Editing an antibody against the protein component of bacterial ribonuclease P

The starting design was an antibody Fv that sat across a helix and the neighbouring strands of the bacterial ribonuclease P protein component. Every structure and binding change described here is a computational prediction, not an experimental observation. Residues are numbered sequentially along each chain, without an antibody numbering scheme.

Target: MLPVKRRIPKQSLLVALKQNKVFSSELVTLRVHFRKFDPATPSSKTNLFSVIIPNKVLPRAVDRHLIKRRIYQIIEEELKNLKENQTNLIIKIKKNPLNLNFSELKKEIIKLFNQARLLK

Starting design: VH: QVQLLESGGKLVKPGGSLRLSCAASGFTFSKYDMIWIRQAPGKGLEWISYIDSDGDIIIYADSLMGRFTISRDNAKNSLYLQMNSLRTEDTAVYYCARLTKVTVKFGFLYIIIDHWGQGTLVTVSS VL: DIVMTQSPLSLPVTPGEPASISCRSSQSLMNNLGINLLEWYLQKPGQSPQLLIYLASNRLSGVPDRFSGSGSGTDFTLKISRVEAEDAGVYYCMQGLSSSETFGGGTKVEIK

The predicted pose of the binder on its target:
Amino acid sequence: MLPVKRRIPKQSLLVALKQNKVFSSELVTLRVHFRKFDPATPSSKTNLFSVIIPNKVLPRAVDRHLIKRRIYQIIEEELKNLKENQTNLIIKIKKNPLNLNFSELKKEIIKLFNQARLLK
Amino acid sequence: QVQLLESGGKLVKPGGSLRLSCAASGFTFSKYDMIWIRQAPGKGLEWISYIDSDGDIIIYADSLMGRFTISRDNAKNSLYLQMNSLRTEDTAVYYCARLTKVTVKFGFLYIIIDHWGQGTLVTVSS
Amino acid sequence: DIVMTQSPLSLPVTPGEPASISCRSSQSLMNNLGINLLEWYLQKPGQSPQLLIYLASNRLSGVPDRFSGSGSGTDFTLKISRVEAEDAGVYYCMQGLSSSETFGGGTKVEIK
């Protein structure tokens, strides 16, 4: 389960949505936002993540919690394989993923990380 | 010619509720992210809420403390702001605004406000 | 928590003369791609704001070329090469790096 410290703070999400690069599949959209550049004031060099599951995609809260937990677990397992570039990574689910098992969902997420050149 | 027209601003007592509307025309509304921005009398501008083109991503300023709800109806080319538990500090001109994407280097997209409505005045007073 | 400070607060200008407005941020507005996340807006009396300049120096289509933006990091300038009467109003800088303190306090340009 991805620690809360690796998740995008709510107050930072709007800025991330204003400036990003978008990668998409039929299932998922990945938005990549580069945080500030400040060589004189070091900030965390880690990537931060947000997972968005619209109510219209999964109307039941129990299903949204389940899929969020799975995606955060996938991210945590992949942290060692990701470049740490001070980026905000917003993952939005576009279609109902309940038919996918954990491995299938993981492959879809990793595919977008690869397209975004986030893998080491 | 892009047009955004806000309506619904009026005098409301503290604790009251009010729904603002923004009618959009002259563009494909369903392709654009939208925002509400307010300006208190004699003050600067404050972002208050954001909604993406599909209505899937919604963000509120922390200062609203859950009192406002943004929504859109793409079939009616309309943006809404439901305001509850109104306070005197919510007195402002409320603008709806359209966000557009511009391409910068390396295929990076930046979102700017390219059109504003004329504003609707909300006054919260006893 | 980015503080945007504009100067001057009020700027009386004779028509045809140049004008210069400064905006300073408490933190660098440059992102990891070297892009400065700063915008300039004009709000004419009785009107809604309008975007003039985005990403520090890019003029929005339809904005007259007498407006130019410059600067990097924490120090930014809007210049008007020859002020016209229609340029009167309040000019705001806005940072795109965080959601708090999004707009500067404004500079009122008055035509003498």

Heavy W47, Y50, I57 and I59 covered a hydrophobic patch formed by target L13, L14, L17 and I52. Beside it, the CDR-H2 aspartates, heavy D52, D54 and D56, paired with target K92. CDR-H3 ran along target K18 to K21, hydrogen bonding through its backbone, while CDR-L1 reached target F34 and R35.

The first candidate was light N31→L + L33→I, in CDR-L1. Light N31 had grazed target Q19 and F34 to K36, and light L33 had rested on F34. The predicted affinity roughly equalled that of the start, which remained the running best. The new leucine lay against target R35 and K36, and the isoleucine stayed on F34, so extra hydrophobic contact here seemed to add little.

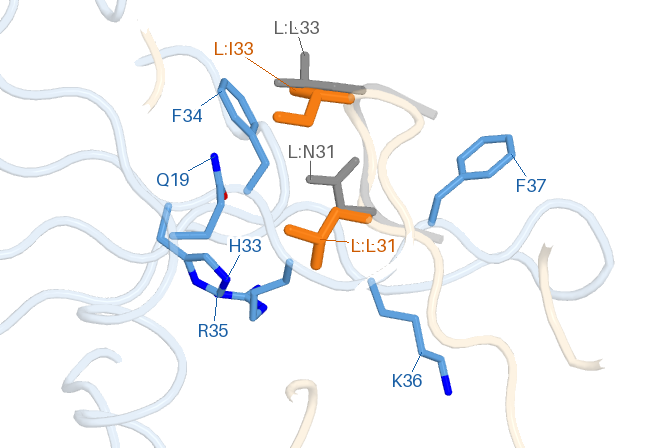
Light N31→L + L33→I near target F34, R35 and K36, with old side chains in gray, new ones in orange and target residues in blue. Here and below, any dashes link polar atoms that lie close in one sampled model; a bond that most other predictions lack is treated as absent in the text.

Next came heavy I111→L + light N32→G. Heavy I111, in CDR-H3, had held target K18 by packing and a backbone hydrogen bond; light N32 had leaned on target F34 and bonded to the backbone of R35. The computed verdict was greatly improved binding, and this became the running best. The leucine kept the same hold on K18, while the glycine only skimmed the target, and light E39 lost its salt bridge to K18. These contacts do not explain the gain. Glycine may have relaxed CDR-L1, but neither edit was tried alone.

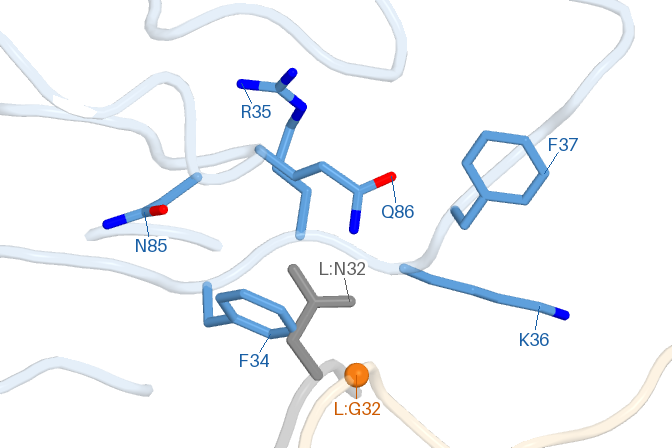
Light N32→G beside target F34, R35, K36 and F37.

Heavy D54→T + F108→L changed an aspartate that had engaged target K56 and K92, and a CDR-H3 ring that had lain on target N20 and K21. The predicted effect on binding was negative, and the edits were dropped. Threonine hardly reached either lysine, and leucine shifted toward target Q19 and N20. Losing the salt bridge to K92 was a plausible cost, though the missing ring may also have mattered.

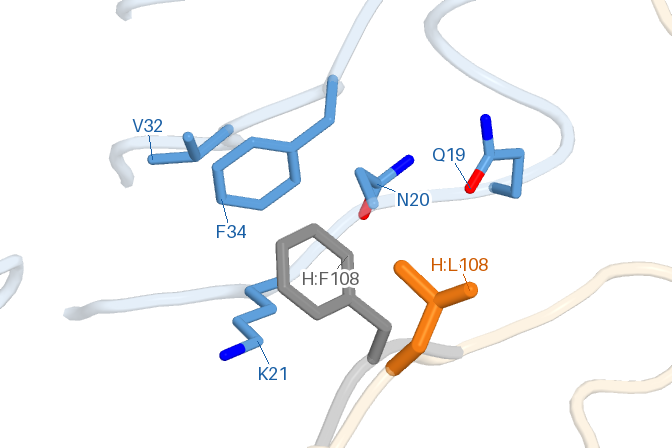
Heavy F108→L near target Q19, N20, K21 and F34.

In CDR-L3, light M94→F + S99→F replaced a methionine with no lasting target contact and a serine that had hydrogen bonded to the backbone of target Q11. What the pair did in the model, basically, was reduce binding, so the running best stood. Light F94 brushed target K18, and light F99 settled on target L14. That packing may not have repaid the lost hydrogen bond and added bulk.

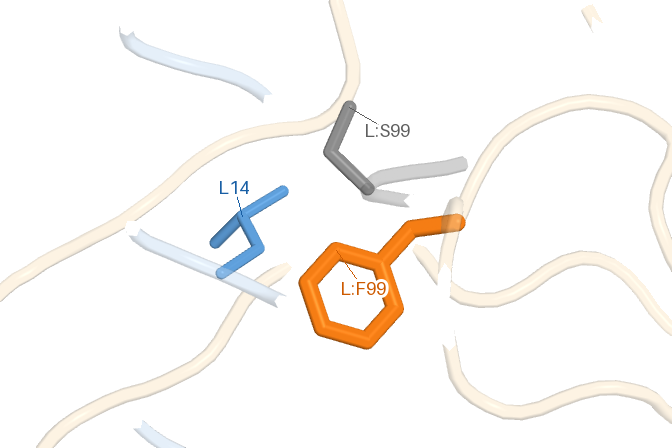
Light S99→F beside target L14, with the old binder laid onto the new pose.

Another candidate combined heavy L109→P + light L37→W. Heavy L109 had bonded backbone to backbone with target N20, and light L37 had just reached target Q19. The predicted affinity trailed that of the running best by a wide margin. Tryptophan met target K18 and Q19 and proline still touched N20, but the bond to N20 vanished, as did the one from heavy F106 to target K21. Proline has no backbone NH and restricts a loop's shape, so it probably disrupted the pairing of CDR-H3 with the target strand.

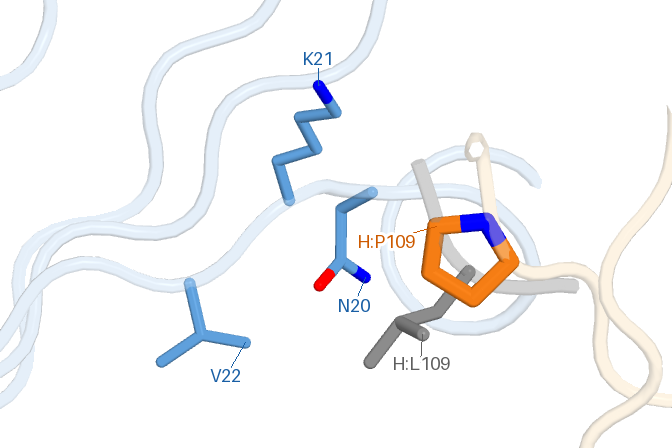
Heavy L109→P alongside target N20, K21 and V22.

Heavy D54→Y + D56→E altered CDR-H2 aspartates that had both engaged target K56 and K92, with heavy D56 also resting on target P54. The modelled verdict was sharply reduced binding, and neither edit was kept. The complex could not be placed reliably, leaving no new contacts to read. Larger side chains may have crowded this corner, and tyrosine also removed a charge.

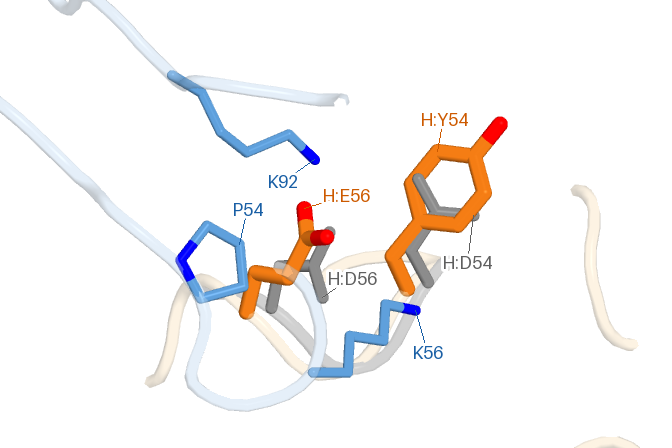
Heavy D54→Y + D56→E laid onto the earlier design's pose, near target P54, K56 and K92.

With heavy F108→Q + light G96→A, the edits fell on the ring over target N20 and K21 and a CDR-L3 glycine that had grazed target Q19. The expected effect on binding was about neutral, leaving the running best in place. Glutamine made only glancing contact, while alanine pressed on target K18 and light E39 regained its salt bridge there. Either the ring was dispensable or the gains around K18 offset its loss.

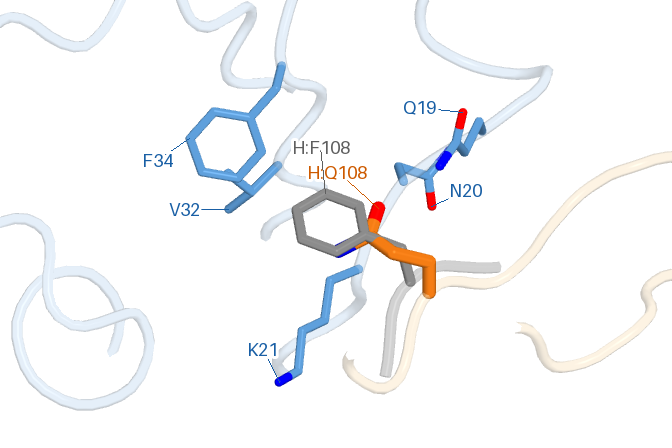
Heavy F108→Q near target Q19, N20, K21 and V32.

Heavy F108→L + L111→V changed that same ring and the leucine holding target K18. Basically, this reduced predicted binding, and it was set aside. Heavy L108 again lay on target Q19 and N20, and valine preserved the backbone pairing with K18. The contacts gave no clear cause. Both candidates with heavy L108 had fallen behind, which casts suspicion on it without isolating it.

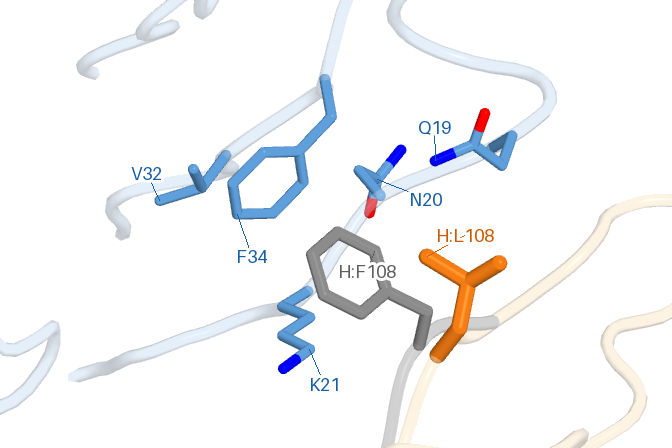
Heavy F108→L with target Q19, N20, K21, V32 and F34.

Back in CDR-H2 came heavy D56→S + I58→T. The aspartate had touched target P54 and formed salt bridges with target K56 and K92; the isoleucine had made no consistent target contact. The predicted affinity exceeded that of the running best, and both edits were carried forward. Serine stayed on P54 without the salt bridges, threonine remained off the target, and the pose shifted, bringing light S99 onto target L14. A smaller side chain may have let the antibody seat better, though the threonine could have contributed indirectly.

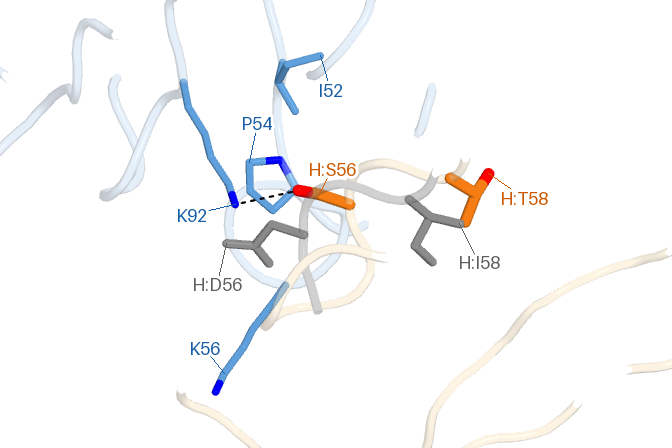
Heavy D56→S + I58→T shown with target I52, P54, K56 and K92.

Heavy F106→G + light L33→N followed. Heavy F106 had bonded to target K21 through its own backbone, and light L33 by now had no regular target contact. The computed verdict was essentially unchanged binding, so the edits were not adopted. Glycine kept the bond to K21, and asparagine brushed target F34. Heavy position 106 appeared to work mainly through its backbone.

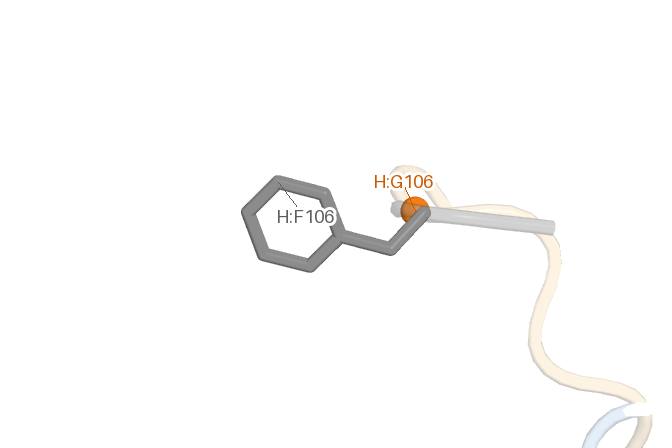
Heavy F106→G, with no target residue close enough to be drawn.

Heavy S56→W + light G32→D replaced the serine on target P54 and the glycine lying loosely by target K36 and F37. The predicted effect on binding was strongly negative, and the running best held. No dependable pose emerged. Both positions may need small residues, but their shares of the loss could not be separated.

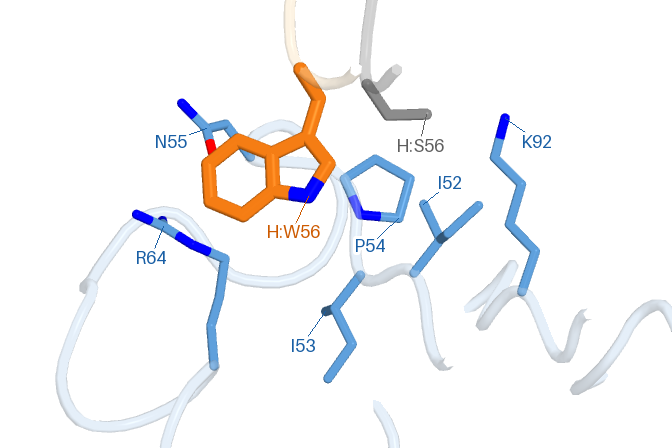
Heavy S56→W near target I52, P54, N55 and K92.

In heavy I59→S + F106→Y, the isoleucine had covered target L13 and L14, and the phenylalanine had supplied its backbone bond to target K21. What these edits did was cut predicted binding severely, and they were discarded. Tyrosine retained the bond, but serine reached only L14. The likelier cause was putting a small polar residue over the target's leucine patch.

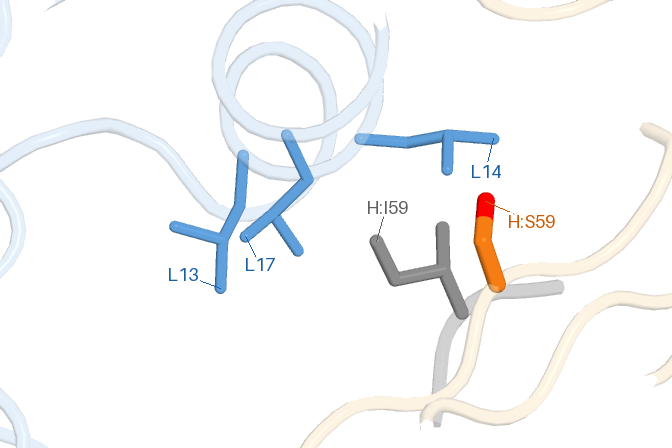
Heavy I59→S facing target L13, L14 and L17.

Light L33→N + G96→A combined edits seen in separate candidates. The leucine had been largely clear of the target, and the glycine had skimmed target K18. The expected affinity trailed that of the running best. Asparagine now lay on target F34 and alanine on K18, so added contact did not mean a better design. Each edit had appeared in a neutral pair, and the contacts do not explain this decline.

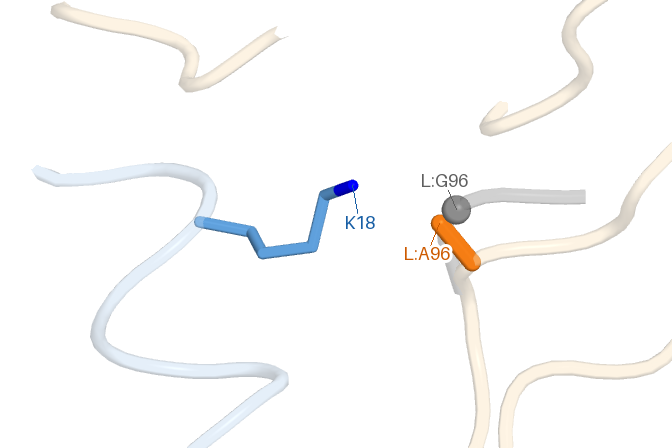
Light G96→A next to target K18.

Heavy F106→G + light S99→D changed the residue bonded to target K21 and the serine resting on target L14. The modelled verdict was reduced binding, and the running best stayed. Glycine again kept its bond, while aspartate lay on target Q11 instead of L14. Since the glycine had been tolerated earlier, the aspartate was the likelier cause, perhaps because a charge sits poorly beside leucine.

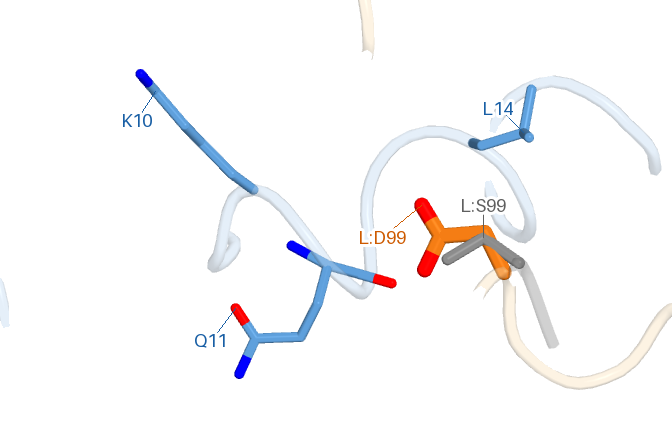
Light S99→D near target K10, Q11 and L14.

The best design overall carried heavy D56→S + I58→T + I111→L + light N32→G. It was predicted to bind far better than the start, with a confidently modelled interface, although heavy K101 sat near the like charge of target R31.

Final design: VH: QVQLLESGGKLVKPGGSLRLSCAASGFTFSKYDMIWIRQAPGKGLEWISYIDSDGSITIYADSLMGRFTISRDNAKNSLYLQMNSLRTEDTAVYYCARLTKVTVKFGFLYLIIDHWGQGTLVTVSS VL: DIVMTQSPLSLPVTPGEPASISCRSSQSLMNGLGINLLEWYLQKPGQSPQLLIYLASNRLSGVPDRFSGSGSGTDFTLKISRVEAEDAGVYYCMQGLSSSETFGGGTKVEIK

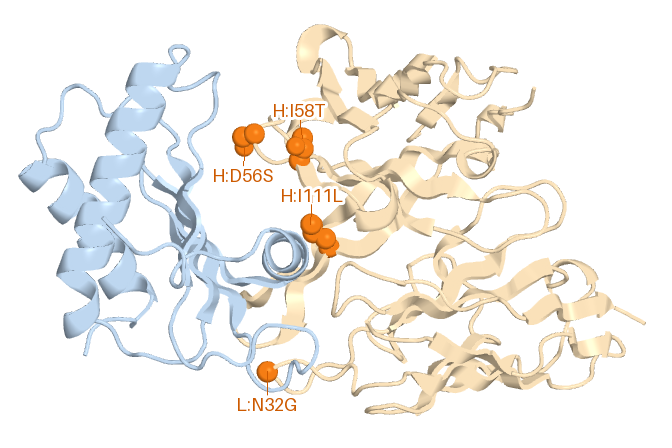
The whole final complex, with the target in pale blue, the binder in pale orange and side chains that differ from the start as orange spheres.

For this target, the predictions favor an interface carried by the heavy chain. Aromatic and aliphatic side chains at heavy W47, Y50, I57 and I59 cover the patch around target L14, and aspartates at heavy 52 and 54 meet target K92. The backbone of heavy 106, 109 and 111 bonds to target K21, N20 and K18, with leucine the best-supported choice at 111 and no ring apparently needed at 106. Small residues are favored at heavy 56, light 32 and light 99.

The predictions argue against proline at heavy 109, a small polar residue at heavy 59, loss of the aspartate at heavy 54, bulk at heavy 56, leucine at heavy 108, and a ring or negative charge at light 99. Because the edits came in pairs, each of these preferences remains an inference.